Nanobody designs against a Roseateles surface antigen domain-containing protein

The starting design was a 113-residue nanobody (VHH), modelled against a largely helical patch on a surface antigen domain-containing protein from Roseateles. No experimental measurements were used, so all structures and binding effects are computed predictions.

Target sequence: MTLGPPAQAAGWIAALKNTPAESFDDEDLQMFLAAGVKALNAEGTPEVVNWSNPATGAAGRFKELRRTETKDGRTCKRLQIWVSMKKWGEKSSVWMACKSEQGRWGLAAAK

Starting nanobody: DVQLVESGGGLVQPGGSLRLSCAASESISSFVFLAWYRQGPGEQRELVAVITSGGNTDYADSVKGRFTISRDNAKNMVYLLMSNLRPEDTAVYYCNRAVRRPWGQGTQVTVSS

Structure prediction before any mutation:
């Protein structure tokens, strides 16, 4: 699978595979996406964006590790994503997110 | 819990078309993601298509332009319209509300002359 210009759904799903997020309900997924979008849209100094759902025990974090610009002027961010469910183990992964000319973010696994 | 049941698979010739259906036991209108996956013999399960609650779609490169995912919230149905089928599309196809376990039984699609 490749991530085309800003086809975000496949990239977000890829970040959830083989993690505790396999137990997330739709509210958990909404919180996850909202936090991810907030982290990607941040323009100033990067801050960790946390989210949690006390009803289910789902939680996660987003951290921008690096911000770069491609040769053609697109903003890209290296993003670390953590997910957990209740007291089960926390998993993290690193993704590259690039903003398209239309202003939408696409995620791909980091090199 | 929500049950998703796949159907509509079968044997089809190369170049043919087939529509897969996924029936949900609950309303799908609030589901953030609805997706079709496939798993060929000896292969890992791969994402084929996804549709969001807002109607945005995304496809694997191998099926882009040939497959169309859609949803019918009134009928609690998700569809995968497959056109111009090729032998490499042979697989068990699954629908899922993201990556949530357990997976259904799937529906077999076989593309062979």
């Amino acid at each position: 699978m490749t991530l085309g210009p800003p086809a975000q759904a496949a990239g977000w799903i890829a970040a959830l595979k083989n993690t505790p997020a396999e137990s997330f309900d739709d509210e958990d997924l909404q919180m996850f996406l909202a936090a991810g979008v907030k982290a990607l849209n941040a323009e100033g100094t990067p801050e960790v964006v946390n989210w949690s759902n006390p009803a289910t025990g789902a939680a996660g974090r987003f951290k921008e590790l690096r911000r770069t610009e491609t040769k053609d002027g697109r903003t890209c961010k290296r993003l670390q994503i953590w997910v957990s469910m209740k007291k089960w183990g926390e998993k993290s992964s690193v993704w590259m997110a690039c903003k398209s000319e239309q202003g939408r973010w696409g995620l791909a696994a980091a090199k | 819990d929500v049950q998703l049941v796949e159907s509509g698979g079968g044997l089809v010739q190369p170049g043919g078309s087939l529509r897969l259906s996924c029936a949900a036991s609950e309303s799908i209108s609030s589901f953030v993601f609805l997706a079709w996956y496939r798993q060929g013999p000896g292969e890992q399960r791969e994402l084929v298509a996804v549709i969001t609650s807002g109607g945005n779609t995304d496809y694997a490169d191998s099926v882009k332009g040939r497959f169309t995912i859609s949803r019918d919230n009134a009928k609690n149905m998700v569809y995968l319209l497959m056109s111009n089928l090729r032998p490499e599309d042979t697989a068990v196809y699954y629908c899922n509300r993201a990556v949530r376990r357990p997976w259904g039984q799937g529906t077999q699609v076989t593309v062979s002359s």

Residues are numbered sequentially along each chain, not by an antibody scheme. The binder's Phe33 (CDR1), Leu47 (framework), Val50 and Asp58 (CDR2) covered a nonpolar surface made of target Ala7, Ala9, Ala10, Ile13 and Leu33. In CDR1, Phe31 and Val32 lay against target Asp26, with Val32 hydrogen-bonding to it and also reaching Leu29 and Gln30. In CDR3, Val99 rested on target Leu16, Lys17 and Glu22, while Arg97 and Arg101 formed salt bridges with Asp26 and Glu22, respectively. This was the first working design.

Design 1. N56R replaced a CDR2 asparagine that only grazed target Arg104. The variant was predicted to bind about as well as the working design, which was kept. The new arginine sat near the like charge of Arg104, and binder Arg100 gained contact with target Asp25. Position 56 may have been too peripheral for the repulsion to matter much.

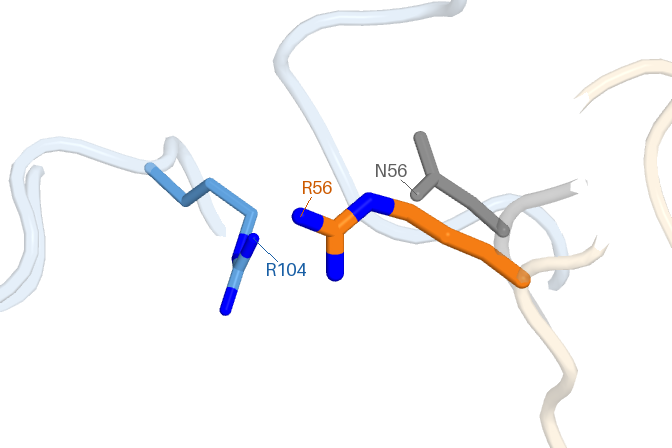
N56R near target Arg104, with the old side chain in gray, the new one in orange and target residues in blue. These views use one predicted model apiece and draw its polar contacts as dashes; the text follows the consensus of the predictions, so the two can differ.

Design 2. S30A, F31R and R100G were made together. In CDR1, Ser30 had brushed target Asp26 and Gln30, and Phe31 had leaned on Asp26; in CDR3, Arg100 had lightly touched Glu22, Phe24 and Asp25. The combination greatly impaired predicted binding and was dropped. No reliable pose emerged, so contacts could not explain the loss or assign it to one change.

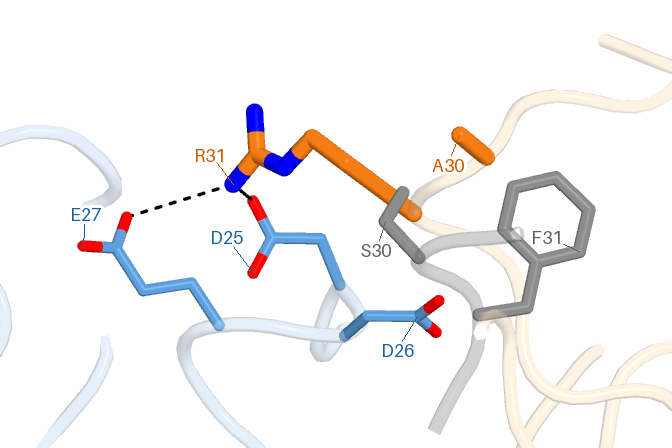
F31R and S30A beside target Asp25, Asp26 and Glu27.

Design 3. A98G removed a CDR3 methyl group that had made slight contact with target Leu29. In this binder, the change boosted predicted binding, and the variant became the working design. Gly98 just reached target Ile13, and binder Leu47 now packed against Ile13 too, although Phe31 lost its contact with Asp26. A smaller, more flexible residue may have let the binder settle closer to the helix carrying Ile13.

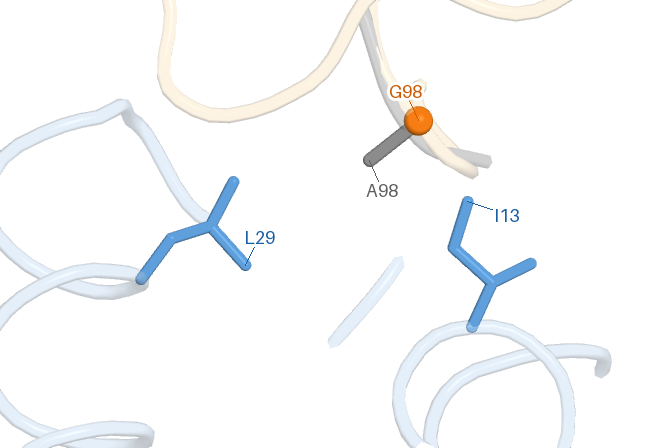
A98G with target Ile13 and Leu29.

Design 4. S30R, G54W and N56S changed a CDR1 serine that skimmed target Asp26 and Gln30, and two CDR2 residues with no consistent target contact. Predicted binding went up against the working design, and all three were carried forward. Trp54 lay against target Pro5 and Leu33, and binder Phe31 returned to Asp26. Arg30 touched as lightly as the serine had, and Ser56 stayed clear. Burial of nonpolar surface by the tryptophan was a plausible cause, but no change was tested alone.

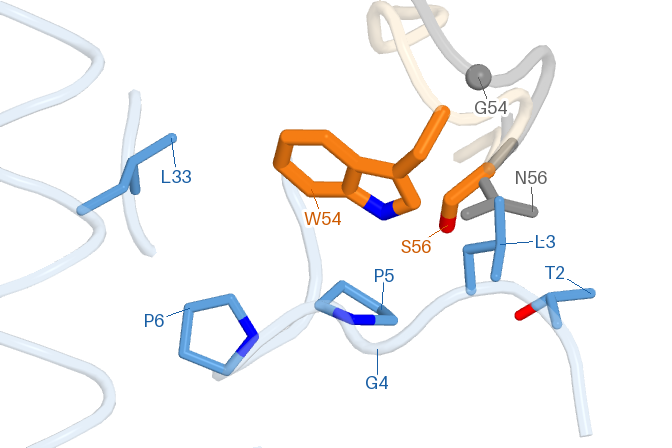
G54W and N56S, with target residues Thr2 through Pro6 and Leu33.

Design 5. T52D and W54D put two acidic residues into CDR2, where Thr52 had grazed target Ala9 and Trp54 had covered Pro5 and Leu33. In the model, the pair appeared to compromise binding, and it was not kept. Both aspartates formed salt bridges with target Arg104, and binder Val50 gained Ala10. However, position 54 retained Pro5 but lost Leu33, and binder Leu47 left Ile13. The ion pairs probably did not repay the lost nonpolar packing and the cost of stripping water from two charges.

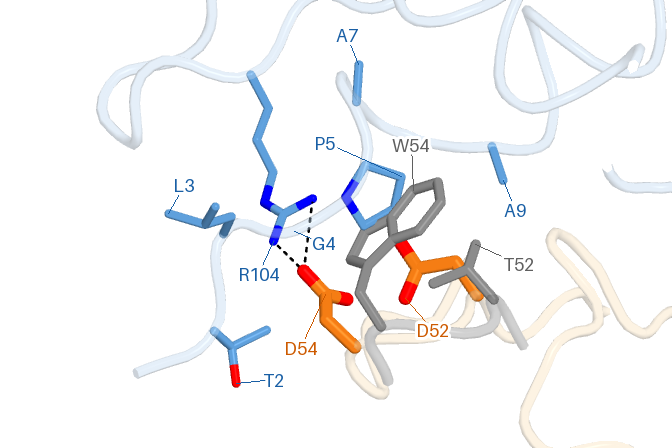
T52D and W54D, with target Pro5, Ala7, Ala9 and Arg104 among the residues drawn.

Design 6. F31L exchanged the CDR1 ring resting on target Asp26 for a smaller, branched side chain. The variant was predicted to bind more weakly than the working design and was set aside. Leu31 still packed against Asp26, so the contacts offered no clear explanation.

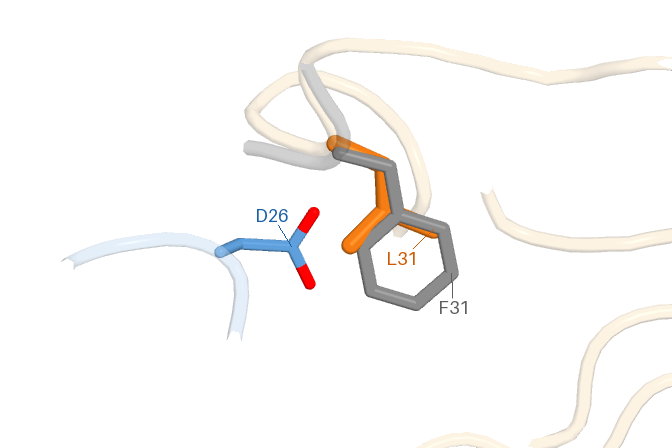
F31L next to target Asp26.

Design 7. G98A and V99F enlarged adjacent CDR3 residues. Gly98 had only brushed target Ile13, whereas Val99 had fitted among Ile13, Leu16, Lys17 and Glu22. This variant was a much weaker predicted binder and was discarded. Both new side chains met Ile13, but Phe99 missed Lys17, binder Phe33 lost target Leu33, and the salt bridge from Arg101 to Glu22 disappeared. The added bulk may have shifted the loop. Since G98A undid an earlier gain, the phenylalanine could not take all the blame.

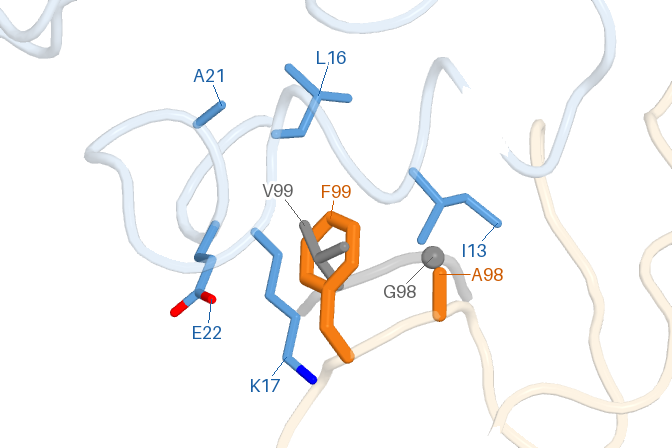
G98A and V99F with target Ile13, Leu16, Lys17, Ala21 and Glu22.

Design 8. R30Q, D58S and R100S removed three charges. Arg30 had skimmed target Asp26 and Gln30, Asp58 had hydrogen-bonded to the backbone of Ala10, and Arg100 had bonded to the backbone of Phe24 while lying against Asp25. The set severely impaired predicted binding, and the working design stood. All three replacements made only faint contact, and binder Phe31 came off Asp26. Losing both hydrogen bonds to the target backbone was a likely cause, though their shares were unresolved.

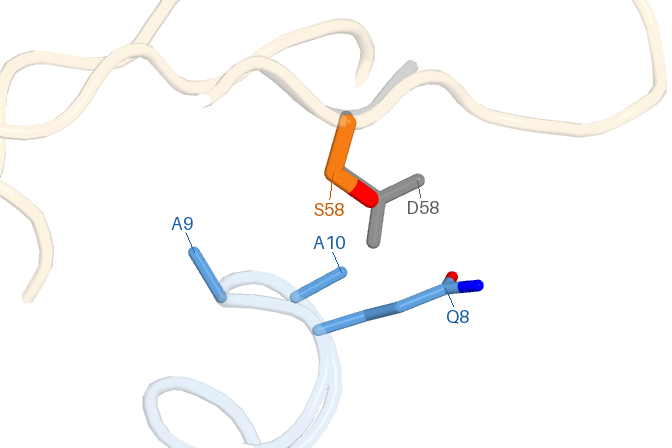
D58S beside target Gln8, Ala9 and Ala10.

Design 9. W54G, S56R and V99P replaced the tryptophan on target Pro5 and Leu33, a serine with no lasting contact, and the valine among Ile13, Leu16, Lys17 and Glu22. Together they sharply reduced predicted binding and were not adopted. The binder could not be placed with confidence. Arg56 had been tolerated in design 1, so the missing tryptophan or a proline constraining CDR3 seemed likelier causes.

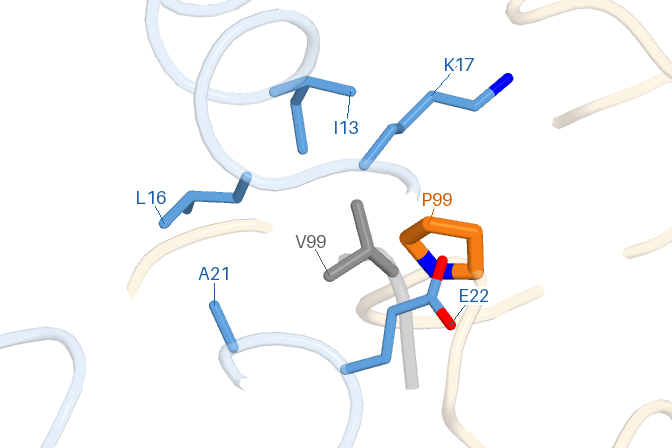
V99P laid onto the earlier design's pose, with target Ile13, Leu16, Lys17, Ala21 and Glu22.

Design 10. R101G removed the CDR3 side chain that paired with target Glu22. Predicted binding fell far below that of the working design, which was retained. Gly101 made no stable contact. Binder Val32 lost its hydrogen bond to Asp26, and Phe33 left target Ala9 and Leu33, while Val50 gained Ala10 and Trp54 gained Arg104. Such scattered shifts suggested that the salt bridge had helped to orient the whole binder.

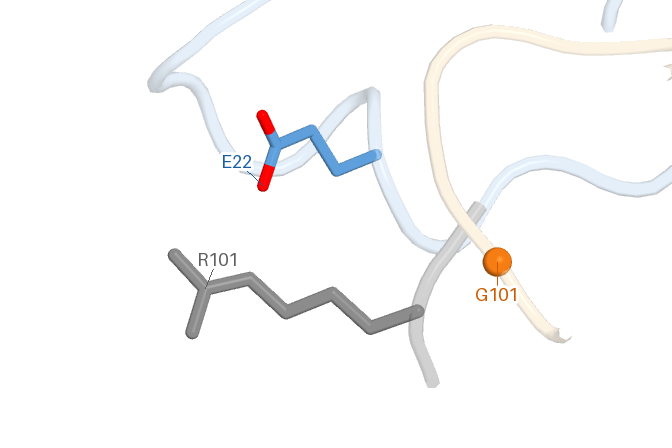
R101G beside target Glu22.

Design 11. F31G, R100L and R101V replaced the ring on target Asp26, the arginine at Phe24 and Asp25, and the arginine paired with Glu22. Computationally, they appeared to compromise binding badly, and none was kept. No dependable pose was found. Nonpolar side chains were presumably poor partners for this acidic stretch, although the loss of Phe31 could also have contributed.

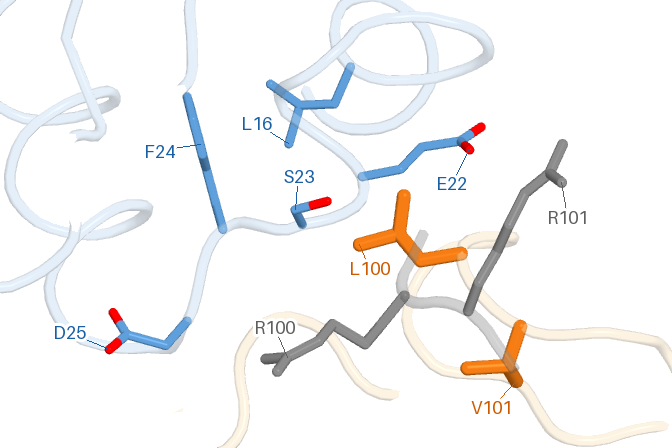
R100L and R101V with target Leu16 and Glu22 through Asp25.

Design 12. R101K substituted another basic residue for the arginine paired with target Glu22. The variant and the working design were predicted to bind about equally, so arginine stayed. Lys101 preserved the salt bridge. Alongside design 10, this suggested that the position needed a positive charge on a long side chain, which either residue could supply.

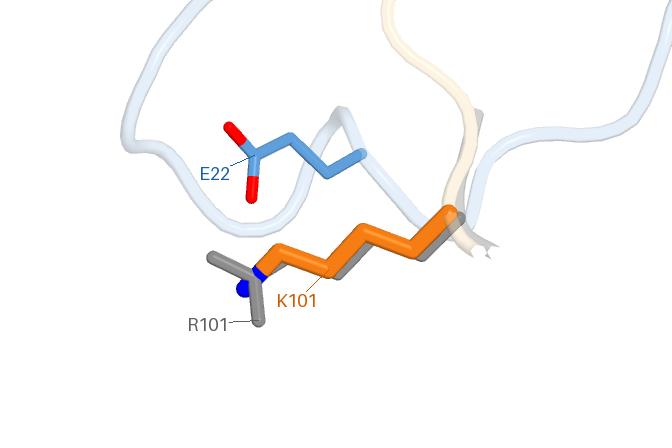
R101K beside target Glu22.

Design 13. R100A shortened the CDR3 arginine that hydrogen-bonded to the backbone of target Phe24 and lay against Asp25. The variant was predicted to be a far weaker binder and was dropped. Ala100 merely grazed Glu22 and Phe24. Binder Arg30 gained a hydrogen bond to target Gln30, but Val32 lost its bond to Asp26, Phe33 lost target Leu33, and Leu47 lost Ile13. Arg100 thus seemed to anchor the pose, and its removal may also have contributed to the losses in designs 2, 8 and 11.

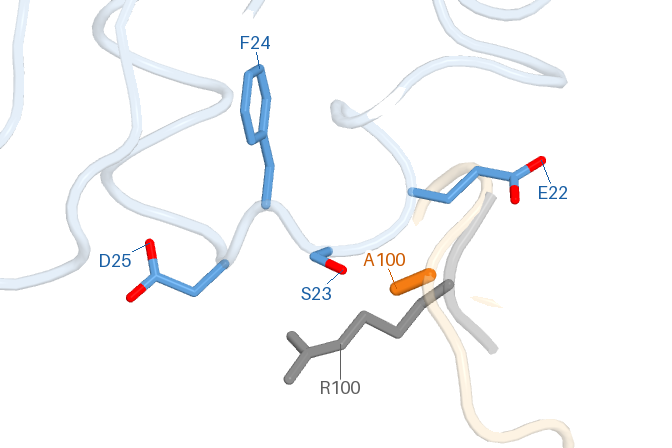
R100A with target Glu22, Ser23, Phe24 and Asp25.

Design 14. S56N and G98R changed a CDR2 serine that had no regular target contact and the CDR3 glycine just touching Ile13. The pair greatly impaired predicted binding and was left behind. The model gave no trustworthy pose. Earlier working designs had carried Asn56, so crowding by a large, charged residue near nonpolar Ile13 was the more plausible explanation.

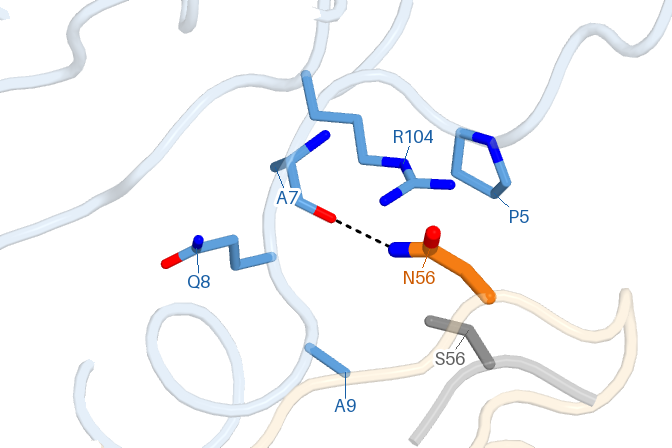
S56N with target Pro5, Ala7, Gln8, Ala9 and Arg104.

Design 15. F31L and T52P replaced the CDR1 phenylalanine on target Asp26 and the CDR2 threonine that grazed Ala9. In this binder, the pair boosted predicted binding, and the variant became the working design. Leu31 only brushed Asp26, but Pro52 packed against Ala9. Binder Trp54 gained Ala9 and Trp12, and framework Arg45 formed a hydrogen bond with Lys17. Because F31L alone had weakened predicted binding, the proline probably drove the gain, perhaps by shaping CDR2 to fit the helix.

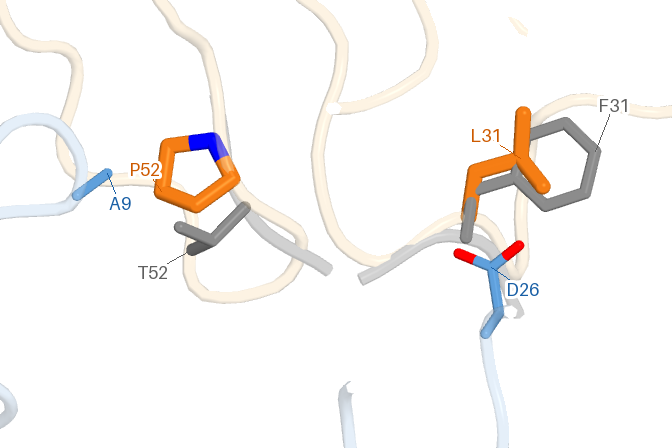
F31L and T52P with target Ala9 and Asp26.

Design 16. F33L, W54G and V99F altered one residue in each CDR. Phe33 had covered target Ala9, Ile13, Leu29 and Leu33; Trp54 had met Ala9, Trp12 and Leu33; and Val99 had sat among Ile13, Leu16, Lys17 and Glu22. Predicted binding dropped steeply, and the working design was unchanged. The leucine kept only Ile13 and Leu29, and Gly54 just skimmed Gly4 and Pro5. Phe99 reached Ala21 and Leu29, but it lost Lys17, as did binder Tyr37 and Arg45. Arg100 gained a salt bridge with Asp26, which apparently could not offset the lost packing. No single change was isolated.

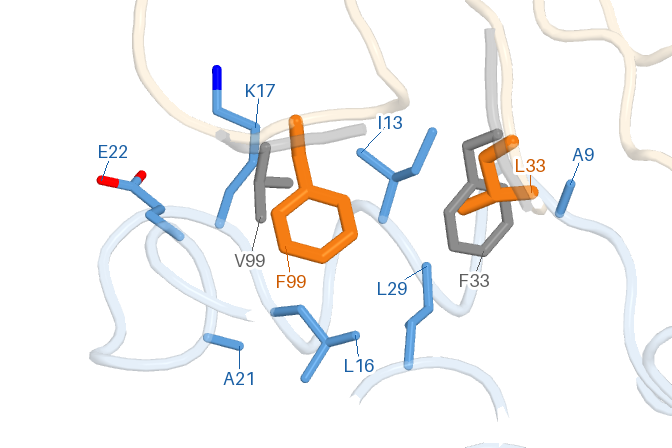
F33L and V99F, with target Ala9, Ile13, Leu16, Lys17, Ala21, Glu22 and Leu29.

The best overall was design 15, carrying S30R, F31L, T52P, G54W, N56S and A98G. It had a confidently modelled interface and was predicted to bind far better than the starting design.

Final nanobody: DVQLVESGGGLVQPGGSLRLSCAASESISRLVFLAWYRQGPGEQRELVAVIPSWGSTDYADSVKGRFTISRDNAKNMVYLLMSNLRPEDTAVYYCNRGVRRPWGQGTQVTVSS

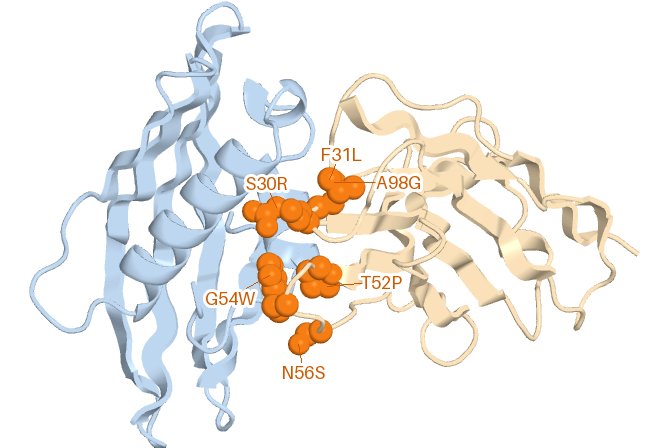
The final complex, with the target in pale blue, the binder in pale orange and side chains that differ from the start as orange spheres.

The predictions favored close nonpolar cover of the target's helical face, from Ala9, Ala10, Trp12, Ile13 and Leu16 across to Leu29 and Leu33. The binder supplied it with aromatic Phe33 and Trp54, supported by Val32, Leu47, Val50, Pro52 and a compact Val99, with glycine preferred at 98. Along the target's acidic stretch from Glu22 to Asp26, they favored long basic side chains: arginine at 100 to reach the Phe24 backbone, and arginine or lysine at 101 for Glu22. Arg97 paired with Asp26 but was never varied. At the edges, Asp58 bonded to the backbone of target Ala9 and Ala10, and Tyr37 and Arg45 met Lys17.

The predictions argued most directly against removing the side chain at 100 or 101. Evidence from combined changes also weighed against bulk at 98 or 99, proline at 99, shrinking the aromatics at 33 and 54, and trading CDR2 packing for salt bridges to target Arg104.